The starting design is a 116-residue nanobody (VHH) set against the helices, strands and loops of its target, a DNA polymerase III subunit alpha C-terminal domain-containing protein from unclassified Candidatus Omnitrophota.

Target sequence, possibly a single domain of that protein: MDEVQSRFTRAISIDLQTAGLEIDTLKQIQQILVNHRGKTPVYINFRDHQGKAAVINSGDRFRVVASDTLMLELEKIAGENSVKIT

Starting nanobody sequence: QVQLQESGGGLVQAGGSLRLSCVASGRIDSGNIDVWFRQAPGKERKFVAAILGELTIYAESVKGRFTISRDNAKNTVHLQMNSLKPEDTAVYYCHSFDFFTFEDYWGKGTQVTVSS

Structure prediction before any mutation:
């Protein structure tokens, strides 16, 4: 994680493929996020292999600390390179 | 406050079909994930299918036989169940899940019984 990018982070984006996705995976992601509350909003991007997509955005309702620890915890569940910062 | 009401359960022979409905009343956020679960006697509640927008997700055990859909105008989620097996016998619950508020809404369940 680039320290300069972390300083200017406006959101965390989590990319999830719908193939093989289970509701328990979503619950696990929720638990990770709740343990890292902070100031950065979260986007979750769902995609299928036909290119259809849906996005949910936490807005002001829920925010996290955009840390390397959070990114690593999320990637363990959501997959390698699934988590990005903006 | 959201209240969910299932309907469409019943007794059906193996190979038959049923269509379940779940009507939501009250406030519904557009970003909710709507889910069907089922619970057989003495077993844990298990995931069946989910819908978010145009995206659908199915448990492997029902893929190809069950279809989840949503009628946004009526705040209703449906589960079309075809090629039913005795193993599909369970109470079916609808569930609406707001990812960021941690609020879970559950229906009271509708019994589906598939006889051989």
């Amino acid at each position: 994680m680039d320290e300069v990018q972390s300083r200017f982070t406006r959101a965390i984006s989590i990319d999830l493929q719908t193939a093989g996705l289970e509701i328990d995976t979503l619950k696990q992601i929720q638990q990770i996020l709740v343990n890292h509350r902070g100031k950065t909003p979260v986007y979750i991007n769902f995609r299928d292999h036909q290119g259809k997509a849906a996005v949910i955005n936490s807005g002001d309702r829920f925010r996290v600390v955009a840390s390397d620890t959070l990114m690593l915890e999320l990637e363990k569940i959501a997959g390698e390179n699934s988590v990005k910062i903006t | 406050q959201v209240q969910l009401q299932e309907s469409g359960g019943g007794l059906v022979q193996a190979g038959g079909s049923l269509r379940l409905s779940c009507v939501a009343s009250g406030r519904i956020d557009s970003g909710n994930i709507d889910v069907w679960f089922r619970q057989a006697p003495g077993k844990e509640r298990k995931f069946v299918a989910a819908i978010l927008g145009e995206l659908t997700i199915y448990a492997e055990s029902v893929k190809g036989r069950f279809t989840i859909s949503r009628d946004n105008a009526k705040n209703t989620v449906h589960l079309q169940m075809n090629s039913l097996k005795p193993e599909d016998t369970a109470v079916y619950y609808c569930h609406s899940f707001d990812f960021f508020t941690f609020e879970d809404y559950w229906g009271k369940g509708t019994q589906v019984t598939v006889s051989s």

All structures here are modeled, so every effect on binding is a prediction, not a measurement. Residues are numbered sequentially along each chain, without an antibody numbering scheme.

From CDR3, the binder's Phe99 lies between helical and strand residues of the target, Phe100 rests on strand and loop residues, and Phe102 meets the target's Gln30, Val34 and Phe62. The binder's Asp98 and Asp104 form salt bridges with the target's Arg61 and Lys27, respectively. In CDR2, Leu52 and Leu55 cover the target's strands around Phe46, while framework residues Phe37 and Phe47 meet the target's Ile23. Each variant is made from and compared with the reference, the best design up to that point.

## Asp29Glu

Predicted binding is essentially unchanged by Asp29Glu in CDR1. Both side chains only graze the target's Arg61, so lengthening the acid adds no evident interaction. The starting design remains the reference.

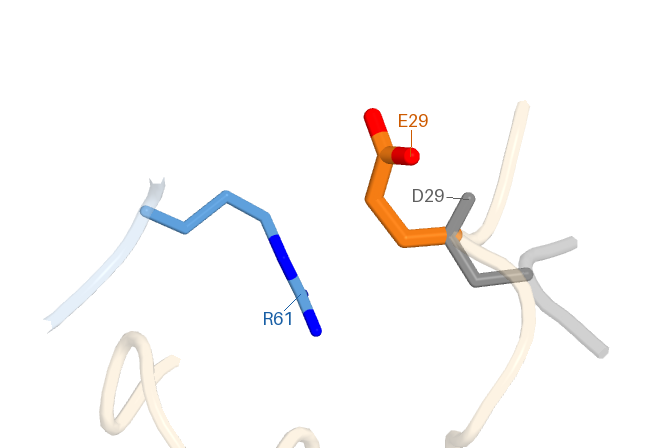
Asp29Glu beside the target's Arg61, with the old side chain in gray, the new one in orange and target residues in blue. The close-ups each come from a single predicted structure, whose polar contacts are dashed; a bond that most other predictions lack is treated as absent in the text.

## Thr101Tyr

Thr101Tyr in CDR3 leaves predicted binding about the same and is not kept. Threonine hardly reaches the target's Arg61, whereas tyrosine lies against it and forms a hydrogen bond. However, the binder's Phe37 and Phe97 lose their packing with the target's Ile23 and Lys27, which may offset the gain.

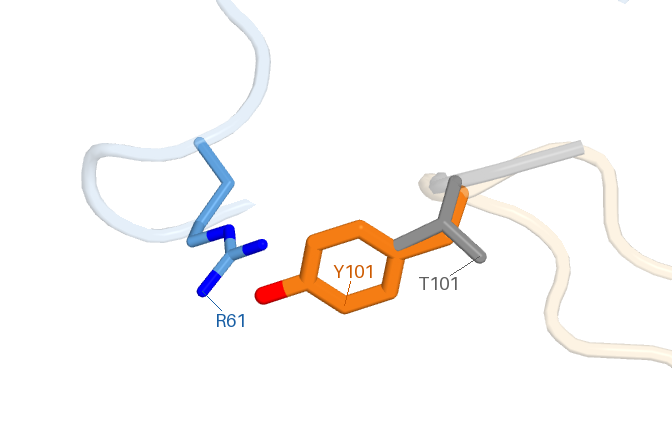
Thr101Tyr and the target's Arg61.

## Leu52Val/Phe100Glu

With Leu52Val/Phe100Glu, predicted binding is reduced. In the reference, Leu52 of CDR2 contacts the target's Phe46, Ala54 and Ile56, and Phe100 of CDR3 contacts its Val42, Ile44, Ile56, Asn57, Ser58 and Phe62. The variant cannot be placed reliably. A charge on this largely nonpolar surface is plausibly costly, but the pair alone cannot assign the loss to either mutation.

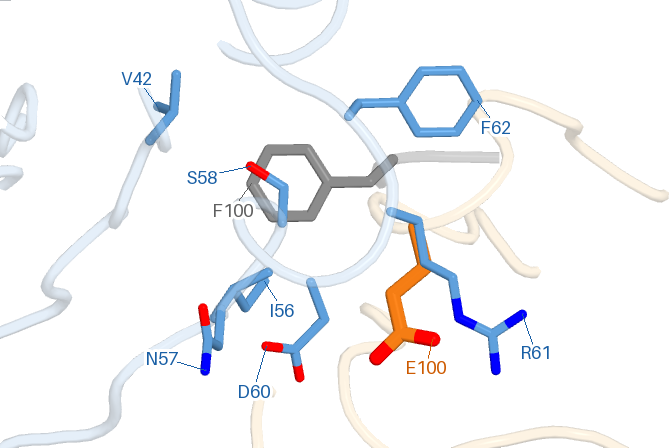
Phe100Glu with the target's Val42, Ile56, Asn57, Ser58, Asp60, Arg61 and Phe62.

## Phe99Asn

Phe99Asn greatly reduces predicted binding. This CDR3 phenylalanine spans the target's helical Leu26, Ile29, Gln30 and Leu33 and its strand residues Ile44 and Ile56, with a backbone hydrogen bond to Gln30. With asparagine, no dependable binding arrangement emerges, probably because a small polar amide cannot fill such a hydrophobic site.

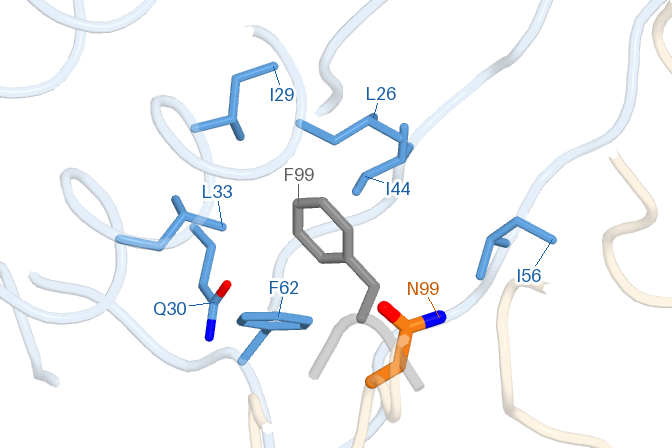
Phe99Asn among the target's Leu26, Ile29, Gln30, Leu33, Ile44, Ile56 and Phe62.

## Asp29Gly

Asp29Gly makes no appreciable difference to predicted binding. Removing the CDR1 side chain ends its faint contact with the target's Arg61, which suggests that the contact contributes little. The reference stays.

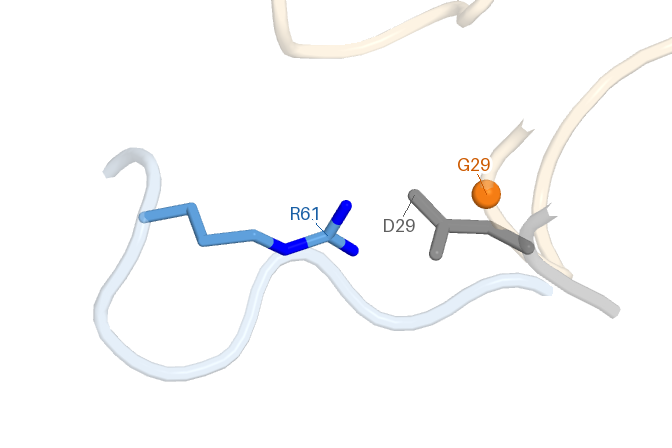
Asp29Gly near the target's Arg61.

## Gly31Val

Predicted binding also holds steady with Gly31Val in CDR1, which is not adopted. Glycine skims the target's Ile56, and valine skims both Ile56 and Arg61. The added bulk seems to fit without making a substantial contact.

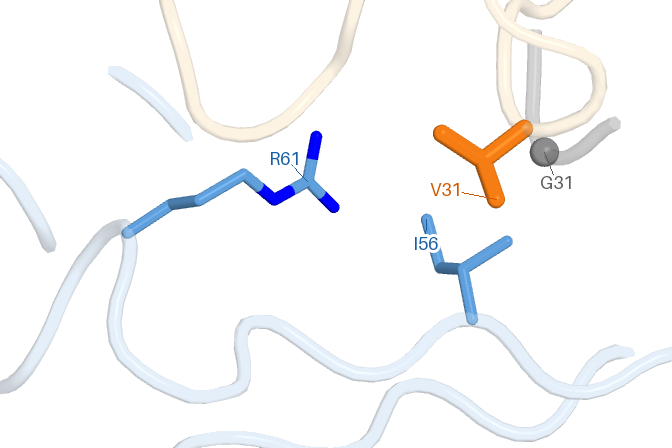
Gly31Val with the target's Ile56 and Arg61.

## Phe100Val

Phe100Val reduces predicted binding, and the variant's position on the target is uncertain. A short, branched side chain is probably unable to bridge the target's Val42, Ile44 and Phe62 as the CDR3 ring does, so hydrophobicity alone appears insufficient.

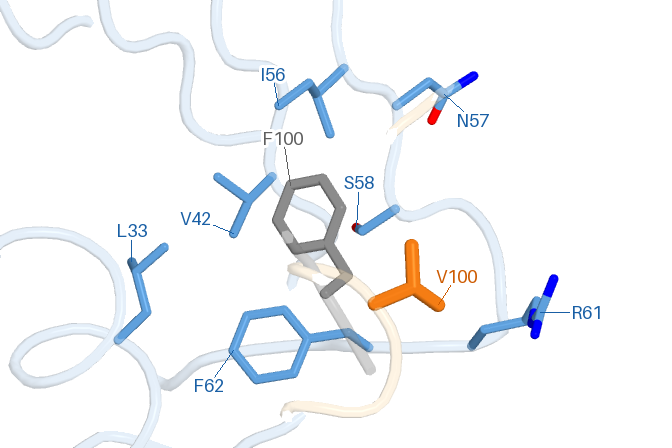
Phe100Val with the target's Leu33, Val42, Ile56, Asn57, Ser58, Arg61 and Phe62.

## Phe100Leu/Asp104Phe

For the CDR3 pair Phe100Leu/Asp104Phe, predicted binding is reduced. Leucine retains the target's Ile56, Asn57 and Ser58 but loses Val42, Ile44 and Phe62. The binder's new Phe104 gives up the salt bridge with the target's Lys27 and finds no lasting contact in exchange. Either loss could matter.

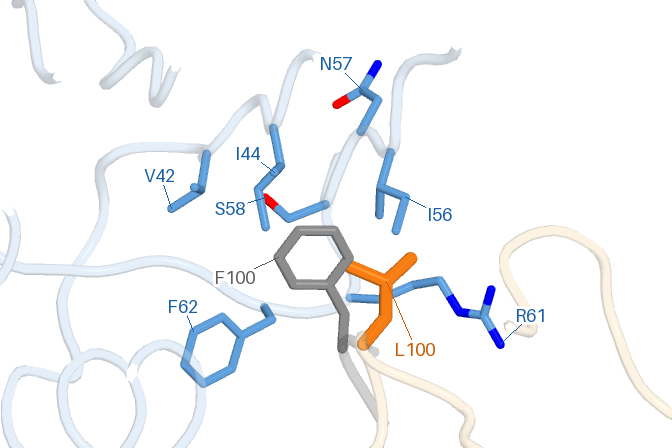
Phe100Leu with the target's Val42, Ile44, Ile56, Asn57, Ser58, Arg61 and Phe62.

## Ile33Arg

Ile33Arg in CDR1 results in reduced predicted binding. Isoleucine lightly touches the target's Leu26 and Phe46, while the arginine variant yields no trustworthy complex. Although the original contact is slight, its nonpolar surroundings may be unable to accommodate a long, charged side chain.

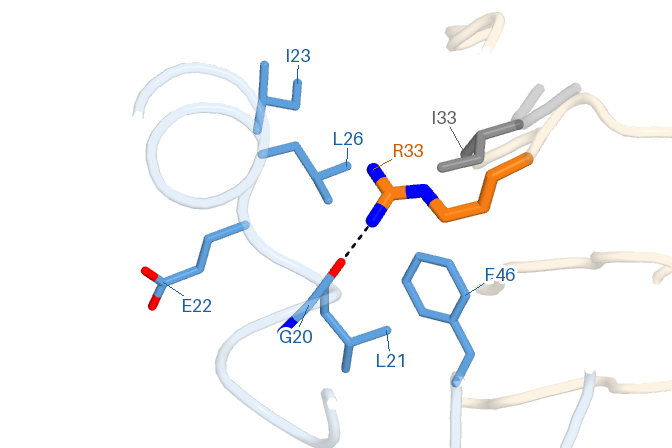
Ile33Arg with the target's Gly20, Leu21, Glu22, Ile23, Leu26 and Phe46.

## Leu52Val

On its own, Leu52Val improves predicted binding and becomes the reference. The shorter CDR2 side chain keeps the target's Phe46 and Ile56 but not Ala54, and the binder's Leu55 gains contact with the target's Arg47. Less bulk may let the loop settle more comfortably against the strands. This result also points to Phe100Glu as the harmful member of the earlier pair.

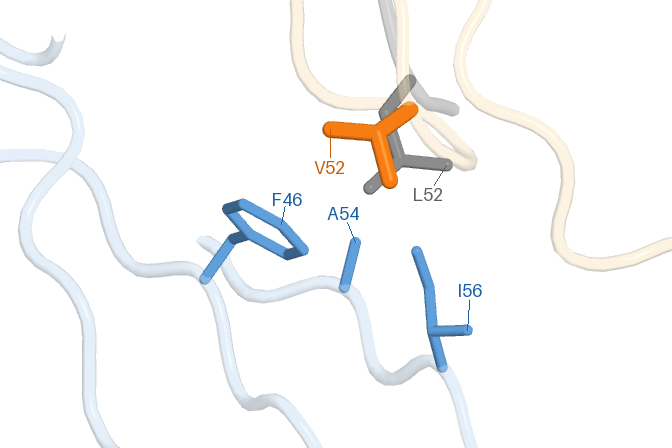
Leu52Val against the target's Phe46, Ala54 and Ile56.

## Phe100Met

Predicted binding is reduced by Phe100Met. Like leucine at this CDR3 position, methionine reaches the target's Ile56, Asn57 and Ser58 but misses Val42, Ile44 and Phe62. A flexible chain apparently cannot replace the broad face of the ring.

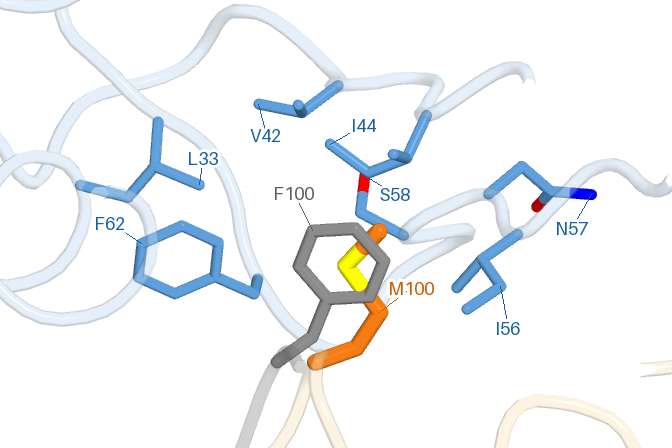
Phe100Met with the target's Leu33, Val42, Ile44, Ile56, Asn57, Ser58 and Phe62.

## Asp29Ser

Asp29Ser has little effect on predicted binding and is set aside. In the current reference, this CDR1 aspartate forms a salt bridge with the target's Arg61, which serine merely brushes. The bridge seems dispensable, perhaps because the binder's Asp98 also pairs with that arginine.

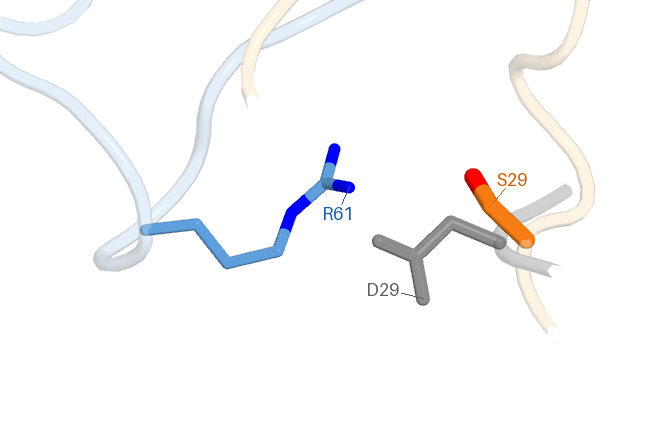
Asp29Ser next to the target's Arg61.

## Asp29Ser/Val52Phe

Combining the mutations in Asp29Ser/Val52Phe reduces predicted binding. Serine again forfeits the bridge to the target's Arg61, but was neutral alone, which implicates Val52Phe. The CDR2 ring adds the target's Ala54 and Val55 to Phe46 and Ile56, while the binder's Leu55 loses the target's Arg47. Despite touching more of the target, the larger side chain may disturb how the loop sits.

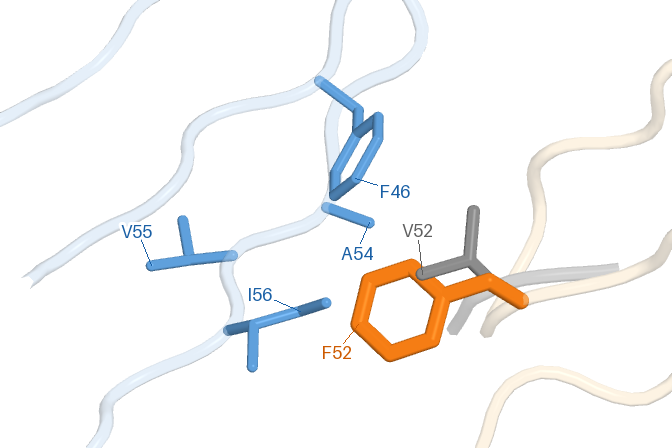
Val52Phe with the target's Phe46, Ala54, Val55 and Ile56.

## Asp29Trp/Ala50His

Predicted binding is reduced with Asp29Trp/Ala50His. Tryptophan in CDR1 abandons the salt bridge with the target's Arg61, histidine in CDR2 loses alanine's slight contact with the target's Ile23, and neither engages the target consistently. The binder's Phe47 also parts from Ile23. Added bulk may shift the interface, though neither mutation is isolated.

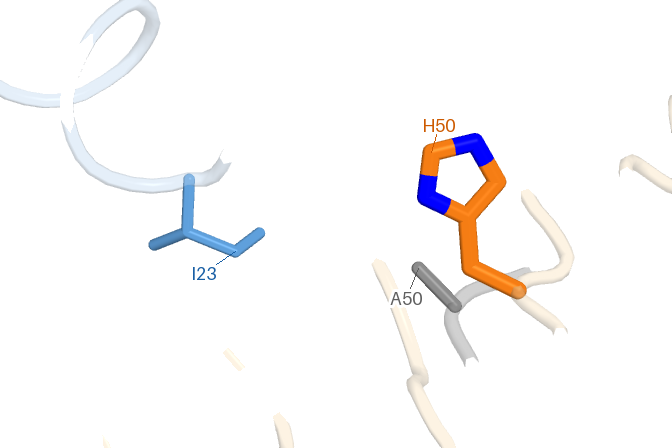
Ala50His and the target's Ile23.

## Asp29Ser/Phe100Glu

Asp29Ser/Phe100Glu leads to reduced predicted binding. The CDR1 serine no longer holds the target's Arg61, and the CDR3 glutamate only grazes its Asn57, Ser58, Gly59 and Phe62. The binder's Ile33 gains packing with the target's Leu26, but Phe47, Asp98 and Phe99 lose contacts with the target's Ile23, Gln30 and Ile29, respectively. Since Asp29Ser alone is neutral, losing the hydrophobic ring is the likely cause.

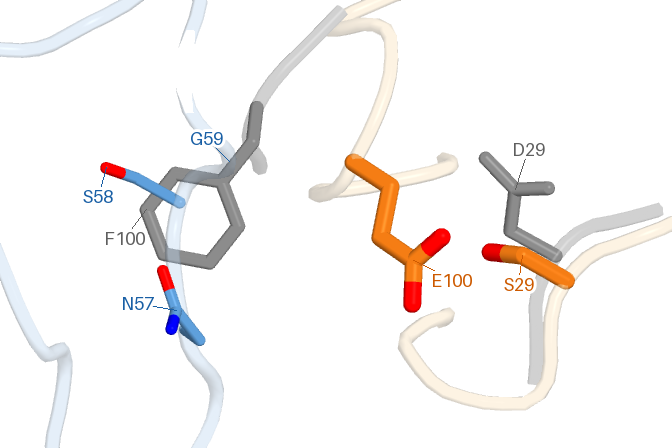
Asp29Ser/Phe100Glu with the target's Asn57, Ser58 and Gly59, the old binder being overlaid on the new pose.

## Gly31Gln

Predicted binding is improved by Gly31Gln, which joins Leu52Val in the reference. Where glycine scarcely met the target's Ile56, this CDR1 glutamine rests against it and hydrogen-bonds to the backbone of the target's Asn57. Its reach and polar tip, both absent from valine, probably explain the gain. The improvement comes even though the binder's Phe97 and Asp104 lose contact with the target's Lys27, and Asp98 loses a backbone hydrogen bond to the target's Gln30.

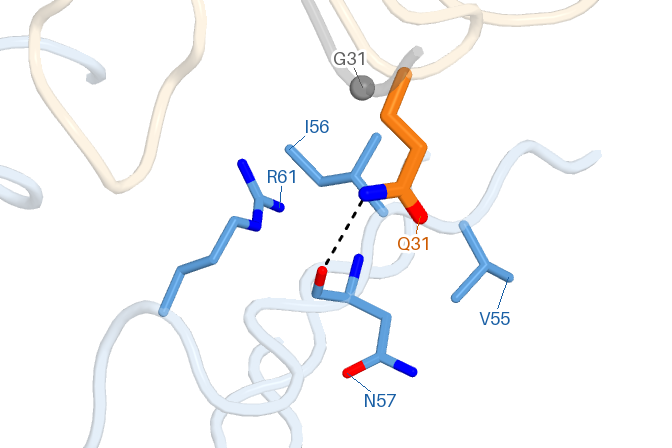
Gly31Gln with the target's Val55, Ile56, Asn57 and Arg61.

## Leu55Tyr/Phe100Leu

Under Leu55Tyr/Phe100Leu, predicted binding is sharply reduced. In the reference, Leu55 of CDR2 nestles among the target's Thr18, Phe46, Arg47, Asp48, Lys52, Ala53 and Ala54, while Phe100 fills its usual CDR3 site. No credible docking emerges for the variant. Tyrosine may crowd the first site as leucine underfills the second, but their separate costs are unknown.

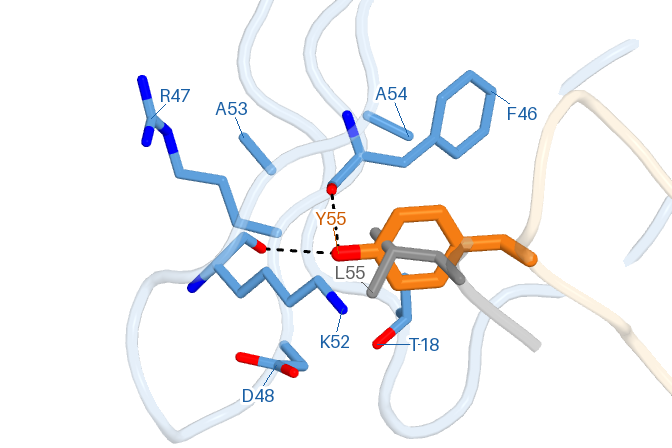
Leu55Tyr with the target's Thr18, Phe46, Arg47, Asp48, Lys52, Ala53 and Ala54.

## Phe97Val/Thr101Asp

Phe97Val/Thr101Asp in CDR3 greatly improves predicted binding and becomes the reference. Threonine already lies against the target's Arg61, and aspartate keeps that packing while adding a salt bridge. Phe97 only skims the target's Gln30, and valine skims Gln30 and Ile23. Elsewhere, the binder's Phe102 gains contact with the target's Phe62, while Phe47 loses the target's Ile23. Charge pairing and a loop relieved of bulk are both plausible explanations, and neither mutation is tested alone.

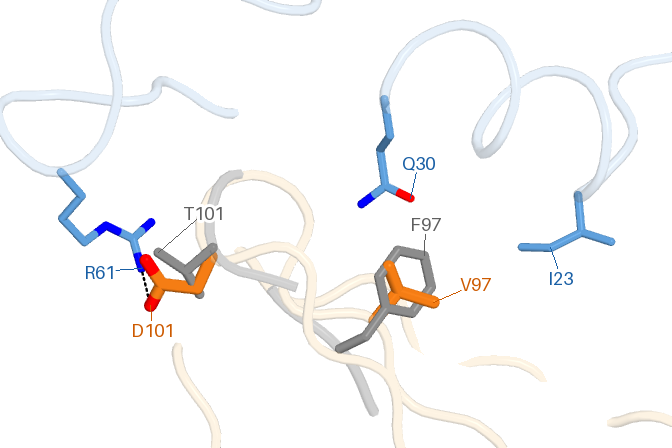
Phe97Val/Thr101Asp with the target's Ile23, Gln30 and Arg61.

## What the predictions favor

The best design overall is Gly31Gln/Leu52Val/Phe97Val/Thr101Asp. Its interface is modeled with confidence, and its predicted binding is much improved over the start.

Its sequence is: QVQLQESGGGLVQAGGSLRLSCVASGRIDSQNIDVWFRQAPGKERKFVAAIVGELTIYAESVKGRFTISRDNAKNTVHLQMNSLKPEDTAVYYCHSVDFFDFEDYWGKGTQVTVSS

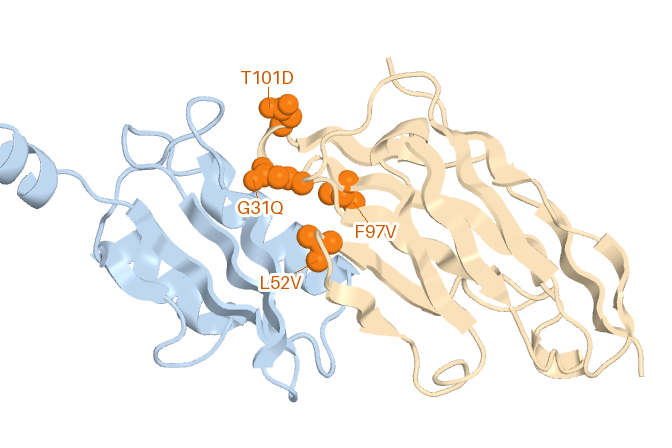
The whole final complex, with the target in pale blue, the binder in pale orange and side chains that differ from the start as orange spheres.

The predictions favor an aromatic core in CDR3, with Phe99 between the target's helix and strands and Phe100 reaching the target's Val42, Ile44 and Phe62. In CDR2, they favor a compact hydrophobic valine at position 52, against the target's Phe46, and the retention of Leu55 beside it. At binder position 31, they favor glutamine, which can both pack against the target's Ile56 and hydrogen-bond to its Asn57.

Around this core, the best model pairs the target's Arg61 with the binder's Asp29, Asp98 and Asp101, and again pairs the target's Lys27 with Asp104. Binder position 29 tolerates glutamate, glycine and serine, whereas the support for Asp101 applies only together with Val97. The predictions argue against a small polar residue at binder position 99, aliphatic or acidic replacements at 100, arginine at 33 and, most likely, a bulky ring at 52.